The target is a universal stress protein from Micrococcaceae, or possibly one domain of it.

Target sequence: MIGEHDLSTRQGVLVGADGSEESIQAVGFAAAEADRTGQELTVLHAFRLPDPWLSRGMPGGDFNGIIEEEERVVLAETVAGLADTYPDLTVHQVLQTDRSPAEALLGAAKTASLLVVGSRGRGSFKRLMLGSTAHAVLAKLPCPTIITRVKPVKHKG

Starting nanobody (VHH) binder: QVQLVESGGGLVQAGDSLRLSCAASGRTSSTYATAWFRQAPGKEREFVAAIFTRLGTTYYADSVRGRFTISKDNAKNTVNLRMNSLKSEDTAIYYCAAFVFKPDDDDDGNGLDVYWGQGTQVTVSS

In silico complex, binder last:
């Protein structure tokens, strides 16, 4: 375990994405912060493929590849436009399909200077204040962490 | 729990069209994707087509691309498979499958449950 006081091993802004409104705003915040501080941005999308015992009942390697392709599109949509808004920002897109978002983010955050997550994700119950990913991140606090929430869209008129 | 009922199967001649429907009931608000699979006698179940809920993206097996169309009717909570230019090789039992986020999961990517319908027979005679 590398000690937290070794700041030379921590760099970059890490943000979780799943295509939800909350995660899209979290990515926007993280991109602005990375650009402001001259850091690179990693946008991590994690999605655990179906339970292995369920997969054994399907003719199923082809469909797992199709799920992965869909989730790559979700990730690409999330980062669309960032290069136009922040032309000097380096954005790394990472897809992981072998673990939950919480597991993926906690692992990647060990080397990050800042972690940004939305308060809820696409599978969260609408009335929850915090989804399970945000709860897991807050329970462990692997690095400085910001939890964002959805801003109301103002109606102009 | 989600329950699925397929309908629309039957006996047709090569070149004909059919429309299959998959009606979903129960806890359907957490549906990630709906897909059609088929199984011919003596063969393993194979993927046919899928529609994903978030983006509406559709995917097709190579053997059916250009002939089959998957679509969703949100008002009726059904997923349809329009099958055109049917061939004898399309003869199979067609199954609807729903991939649903687990019911007690407030973790955004914790997993999916898979629910299957009972199947509907499509027979294409030459």

The site centers on a target helix bearing hydrophobic Phe63, Ile66 and Ile67 beside acidic Glu70 and Glu71, with target Phe47 and several loops nearby. Numbering is sequential along each chain and follows no antibody scheme. All structures here are predicted, and every effect on binding is calculated from them, not measured.

## Design 1: CDR1 and CDR3

What happens with Tyr32Lys/Asp108His? The calculation disfavors it relative to the starting nanobody, which remains the current lead. In CDR1, Tyr32 rests against target Phe47, Ile67 and Glu71 and hydrogen bonds to Glu71. Lysine forms salt bridges with target Glu70 and Glu71 but gives up the hydrophobic partners, and the binder shifts, losing some CDR2 contacts. Charge pairing may be a poor substitute for the ring, although His108 in CDR3 also loses a faint contact.

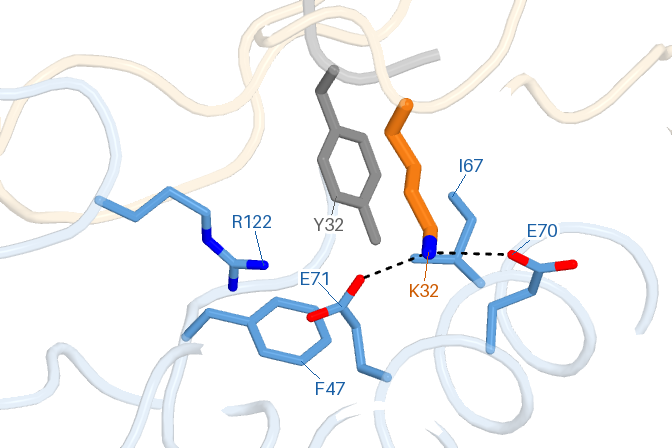
Tyr32Lys is shown near target Phe47, Ile67, Glu70 and Glu71, with the old side chain gray, the new one orange and target residues blue. Each close-up shows one of several predicted models, with close polar atoms joined by dashes; a bond that most other predictions lack is treated as absent in the text.

## Design 2: Positions 32 and 108

How does Tyr32Asn/Asp108Ile fare? It is computed to be unfavorable. Asn32 keeps the hydrogen bond to target Glu71 without the ring's packing, and Ile108 finds no lasting partner in the shifted pose. The hydrogen bond alone seems not to be enough.

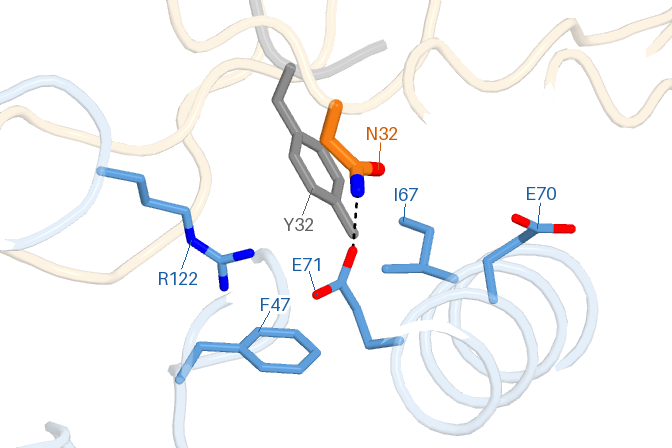
Tyr32Asn is shown with target Phe47, Ile67 and Glu71.

## Design 3: Along CDR3

What does Phe101Trp/Asp106Ser/Asp107Ile do? The calculation is essentially indifferent, and the current lead stays. Trp101 lies against target Arg122 as phenylalanine does. Binder positions 106 and 107 lose their hydrogen bonds to target Ser132, while binder Asp104 reaches target Gly123. Those bonds may be dispensable, or their loss offset.

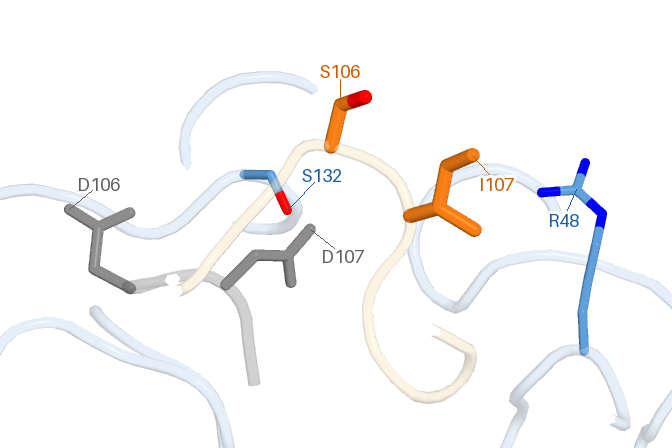
Asp106Ser/Asp107Ile is shown near target Arg48 and Ser132, with the old binder overlaid on the new pose.

## Design 4: CDR1 and CDR2

How does Tyr32Asn/Arg54Leu compare? It is strongly disfavored by the calculation. Asn32 again retains only its bond to target Glu71. In CDR2, Arg54 hydrogen bonds to the backbone of target Gly19, which a leucine side chain cannot do. Leu54 instead meets target Glu70 and Val73 as the binder moves. Loosening both loops together may explain the size of the drop.

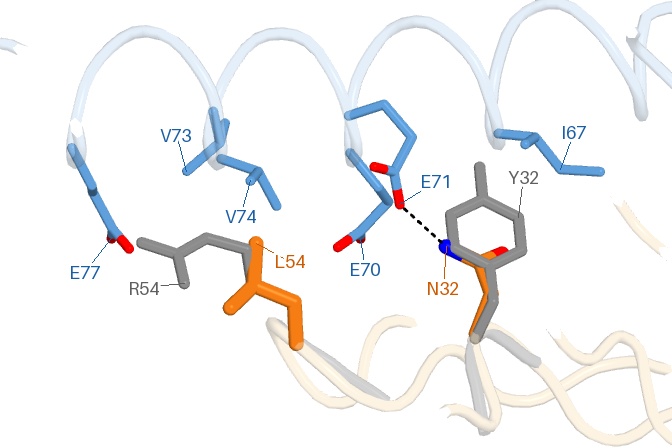
Tyr32Asn/Arg54Leu is shown near target Glu70, Glu71 and Val73, with the old binder overlaid on the new pose.

## Design 5: Isoleucines

What comes of Tyr32Ile/Phe52Ile? The pair is computed to be unfavorable. Ile32 retains only target Ile67. Binder Phe52 in CDR2 spans target Ile66, Ile67 and Glu70, whereas Ile52 reaches only Glu70. Isoleucine is hydrophobic too, but probably cannot cover the helix as a broad ring does.

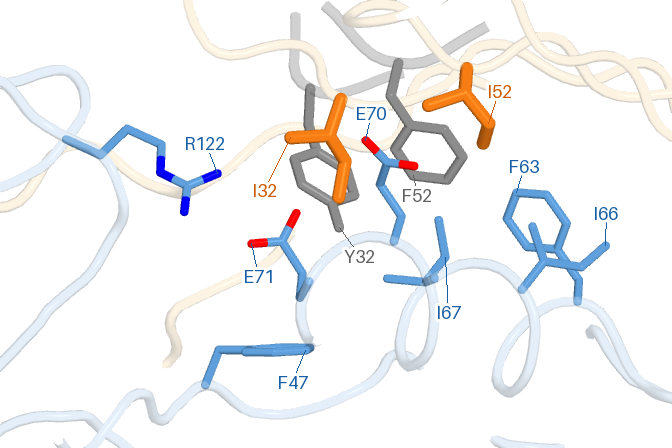
Tyr32Ile/Phe52Ile is shown with target Ile66, Ile67, Glu70 and Glu71.

## Design 6: CDR2 and CDR3

Where does Ala50Gly/Asp107Phe/Asp108Asn land? It is computed to be about neutral and is not kept. Phe107 exchanges hydrogen bonds to target Ser132 for packing against target Asp18, Pro101, Gly121 and Thr133. Gly50 loses a light touch on target Phe63, and Asn108 stays peripheral. Gains and losses in the shifted pose may cancel.

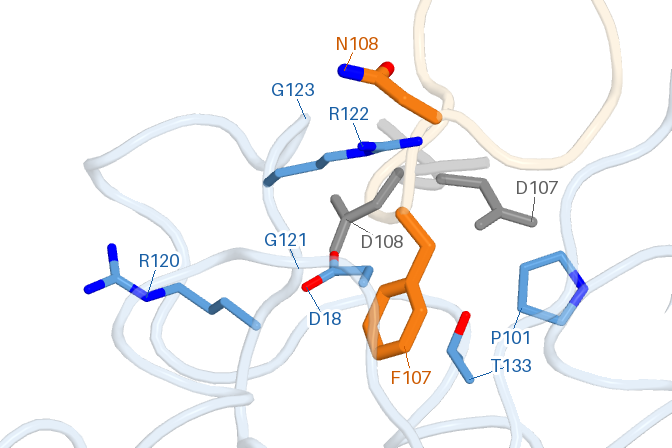
Asp107Phe/Asp108Asn is shown near target Asp18, Pro101, Gly121 and Thr133, with the old binder overlaid on the new pose.

## Design 7: Positions 32 and 109

What about Tyr32Gln/Gly109Arg? The calculation strongly disfavors it. Gln32 bonds to target Glu71 but lacks tyrosine's packing. In CDR3, Gly109 forms a backbone hydrogen bond with target Arg48, while Arg109 has no stable contact. A bulky side chain may prevent that close approach, though neither replacement is tested alone.

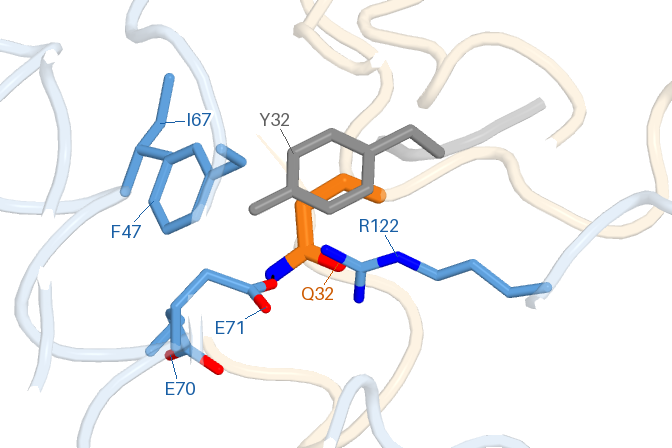
Tyr32Gln is shown with target Phe47, Ile67 and Glu71.

## Design 8: Charge and size

How is Tyr32Glu/Phe99Trp/Leu112Gly judged? It is disfavored by the calculation. Glu32 leaves the helix for a salt bridge with target Arg122, perhaps repelled by the helix's glutamates. In CDR3, Trp99 meets target Phe47, Pro50, Ile67 and Glu71 but abandons Phe99's target partners, Met58 and Phe63. Gly112 has no side chain to lay against target Phe47.

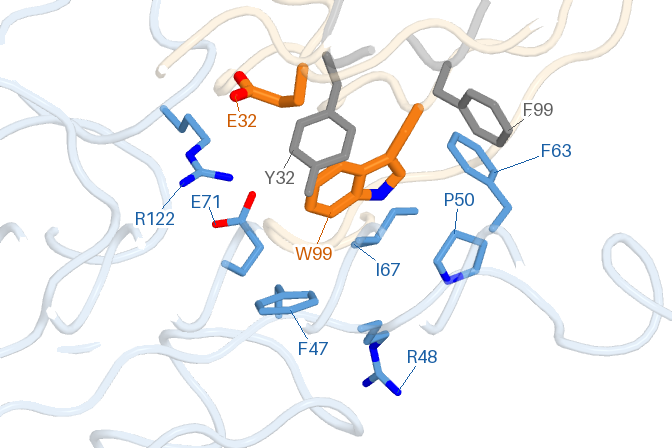
Tyr32Glu/Phe99Trp is shown with target Phe47, Phe63, Glu71 and Arg122.

## Design 9: Positions 57 and 112

What follows from Thr57Ser/Leu112Ile? The calculation favors it, and it becomes the current lead. Ser57 in CDR2 preserves threonine's hydrogen bond to target Glu70. Ile112 keeps target Phe47 and adds Pro50, while binder Ala50 settles against target Phe63. Isoleucine's branching may fit this hydrophobic patch better, but the serine could also contribute.

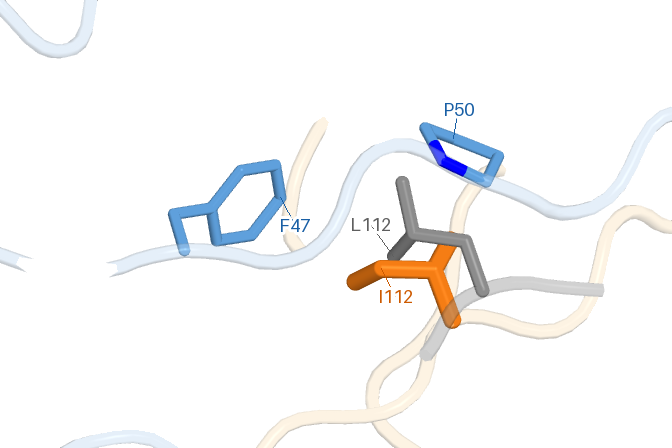
Leu112Ile is shown with target Phe47 and Pro50.

## Design 10: Positions 99 and 112

How does Phe99Ser/Ile112Tyr do? It is computed to be highly unfavorable. Tyr112 adds contacts with target Arg48, Ile67 and Glu71, but little Ser99 only grazes target Phe63. As the pose shifts, binder Tyr32 loses its bond to target Glu71, and binder Phe47 leaves target Phe63 and Ile66. The new tyrosine's contacts apparently cannot make up for the disrupted hydrophobic center.

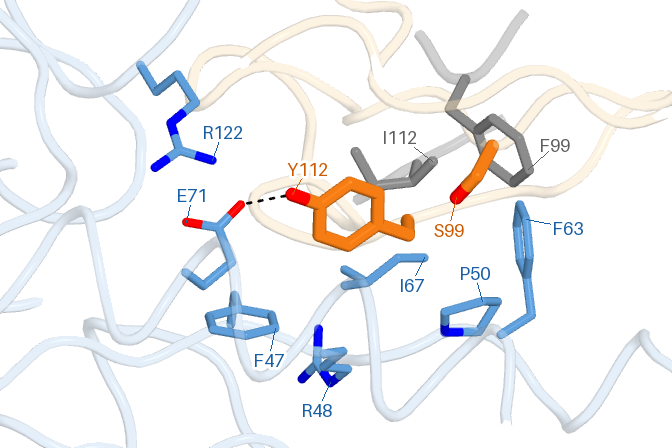
Phe99Ser/Ile112Tyr is shown with target Phe47, Phe63, Ile67 and Glu71.

## Design 11: Positions 52 and 59

What is the effect of Phe52Tyr/Tyr59Thr? The calculation disfavors it by a wide margin. Tyr52 keeps phenylalanine's partners and adds target Phe63. Binder Tyr59 lies along target Ile66 and Glu69 and hydrogen bonds to Glu70, whereas the shorter threonine touches only Ile66. Lost reach is a plausible cause, though the added hydroxyl at binder position 52 may also carry a cost.

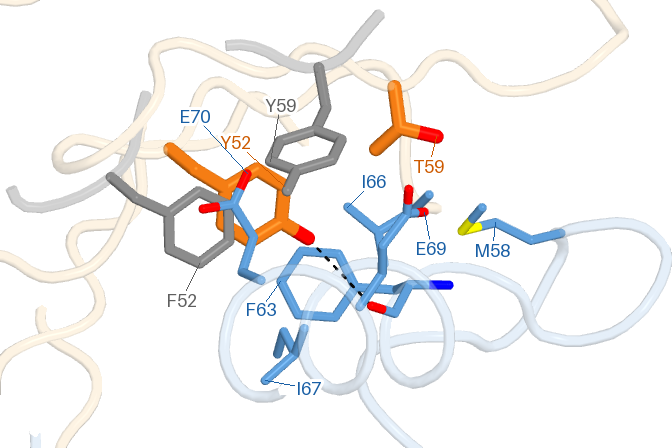
Phe52Tyr/Tyr59Thr is shown with target Phe63, Ile66, Glu69 and Glu70.

## Design 12: Smaller side chains

Where does Asp108Gly/Val114Ala leave the binder? It is computed to be favorable and takes over as the current lead. These CDR3 residues' own contacts hardly explain why: Gly108 brushes target Gly123 instead of Pro101, and Ala114 grazes target Leu54 where valine has no steady partner. The benefit may be indirect, since the pose shifts and binder Asp105 gains a backbone hydrogen bond with target Ser124.

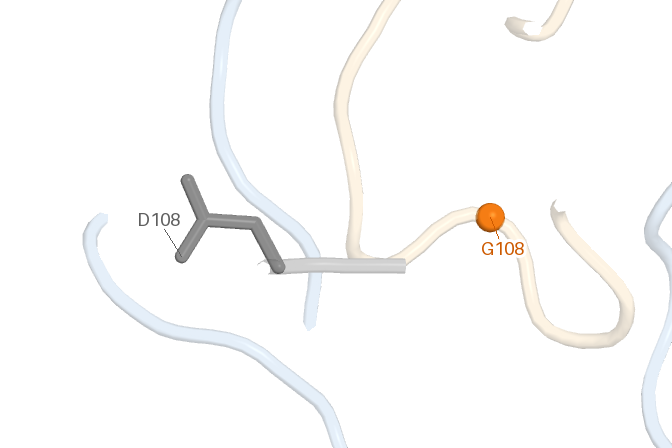
Asp108Gly is shown with the old binder overlaid on the new pose and no target residue near enough to draw.

## Design 13: Hydrophobic exchanges

What results from Leu55Phe/Tyr59Val/Phe99Leu? It is heavily disfavored by the calculation. In CDR2, Phe55 keeps target Val73 but trades Val74 and Glu77 for Glu70. Val59 retains only target Ile66 and has no hydroxyl for Glu70, while Leu99 still meets target Phe63 and adds Leu54. The losses at binder position 59 echo design 11, although any of these replacements could contribute.

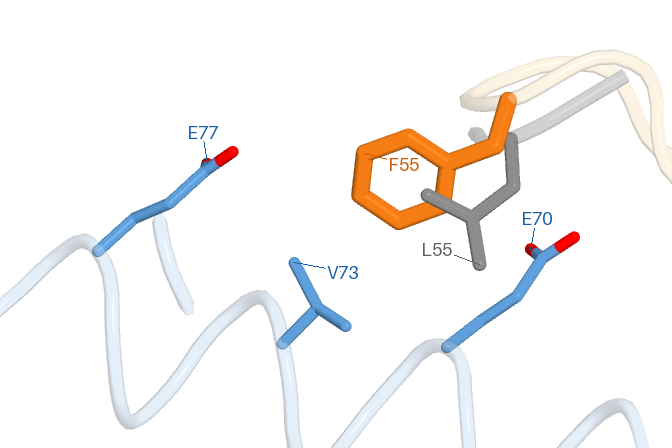
Leu55Phe is shown near target Glu70, Val73 and Glu77, with the old binder overlaid on the new pose.

## Design 14: Neutral polar residues

How does Arg54Thr/Ser57Asn/Asp107Asn turn out? Favored by the calculation, it becomes the current lead. Thr54 gives up the bond to target Gly19's backbone but nestles against Gly19, Val74 and Arg122, hydrogen bonding to the last. Removing a positive charge near that target arginine may help. Asn57 maintains the bond to target Glu70, while Asn107 releases target Pro101, Ser132 and Thr133 as the pose shifts.

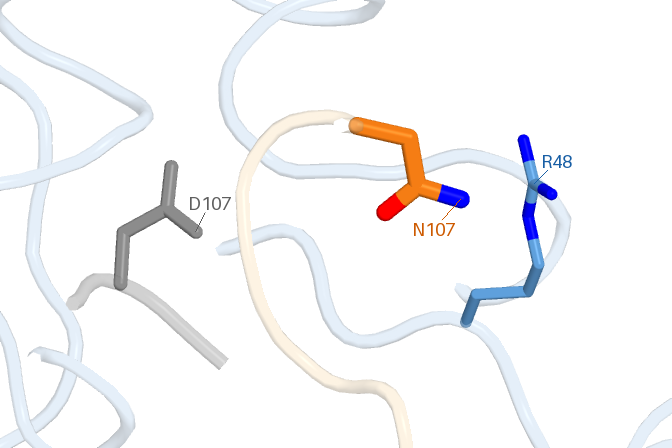
Asp107Asn is shown near target Arg48, with the old binder overlaid on the new pose.

## Design 15: Positions 52 and 99

What does Phe52Tyr/Phe99Val bring? It is computed to be strongly unfavorable. The complex cannot be placed reliably, so the new contacts are unknown. In the current lead, Phe52 covers target Ile66, Ile67 and Glu70, and Phe99 covers target Met58, Pro59 and Phe63. Adding a hydroxyl to one and shrinking the other may disturb this largely nonpolar fit.

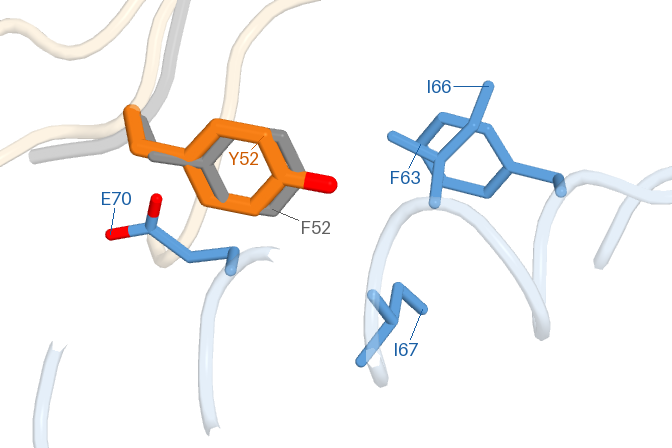
Phe52Tyr is shown near target Phe63, Ile66, Ile67 and Glu70, with the variant overlaid on the earlier design's pose.

## Design 16: Methionine and valine

How does Phe52Met/Tyr59Val fare? The calculation sharply disfavors it. Met52 keeps target Glu70 but loses Ile66 and Ile67, and Val59 again reaches only target Ile66. As in designs 5 and 13, nonaromatic side chains seem to cover this helix less well.

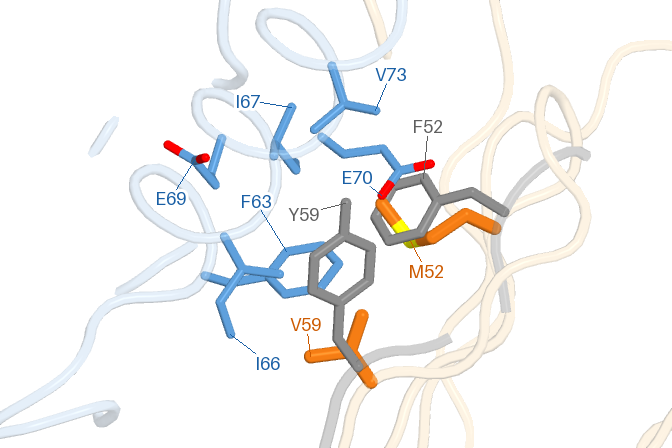
Phe52Met/Tyr59Val is shown with target Ile66, Ile67, Glu69 and Glu70.

## What the target wants

The best overall is design 14, which carries Arg54Thr/Thr57Asn/Asp107Asn/Asp108Gly/Leu112Ile/Val114Ala. It is computed to be far more favorable than the start, and its interface is predicted with confidence.

Final sequence: QVQLVESGGGLVQAGDSLRLSCAASGRTSSTYATAWFRQAPGKEREFVAAIFTTLGNTYYADSVRGRFTISKDNAKNTVNLRMNSLKSEDTAIYYCAAFVFKPDDDNGGNGIDAYWGQGTQVTVSS

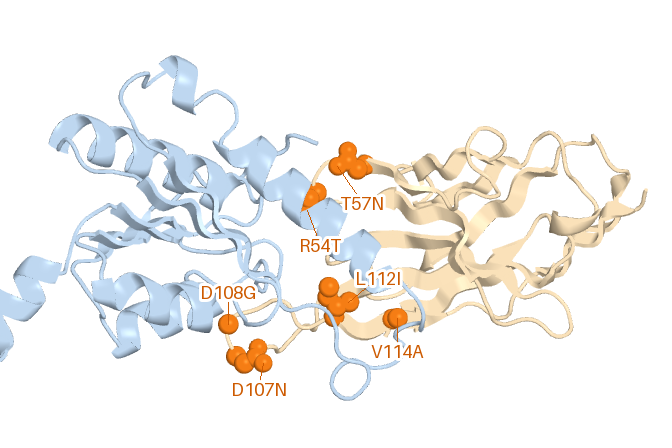
The whole final complex is shown with the target pale blue, the binder pale orange and side chains that differ from the start as orange spheres.

Because replacements always come in groups, lessons about single positions are inferences. The predictions favor keeping the binder's aromatic core: Tyr32 and Tyr59 to combine packing with hydrogen bonds to target Glu71 and Glu70, Phe52 over target Ile66 and Ile67, and Phe99 joining framework Phe37 and Phe47 around target Phe63.

Around that core, they favor a binder with compact, neutral threonine at 54, leucine retained at 55, a small hydrogen bond donor at 57 and isoleucine at 112. Small residues suit 108 and 114, in a final pose where binder residues 112 to 116 lie along the target loop from Ser55 to Pro59. The binder's aspartates at 107 and 108 appear dispensable.

The predictions disfavor every design that replaces binder Tyr32, Phe52, Tyr59 or Phe99, even with another aromatic residue, so avoid trading their fit for a new salt bridge or extra contacts elsewhere.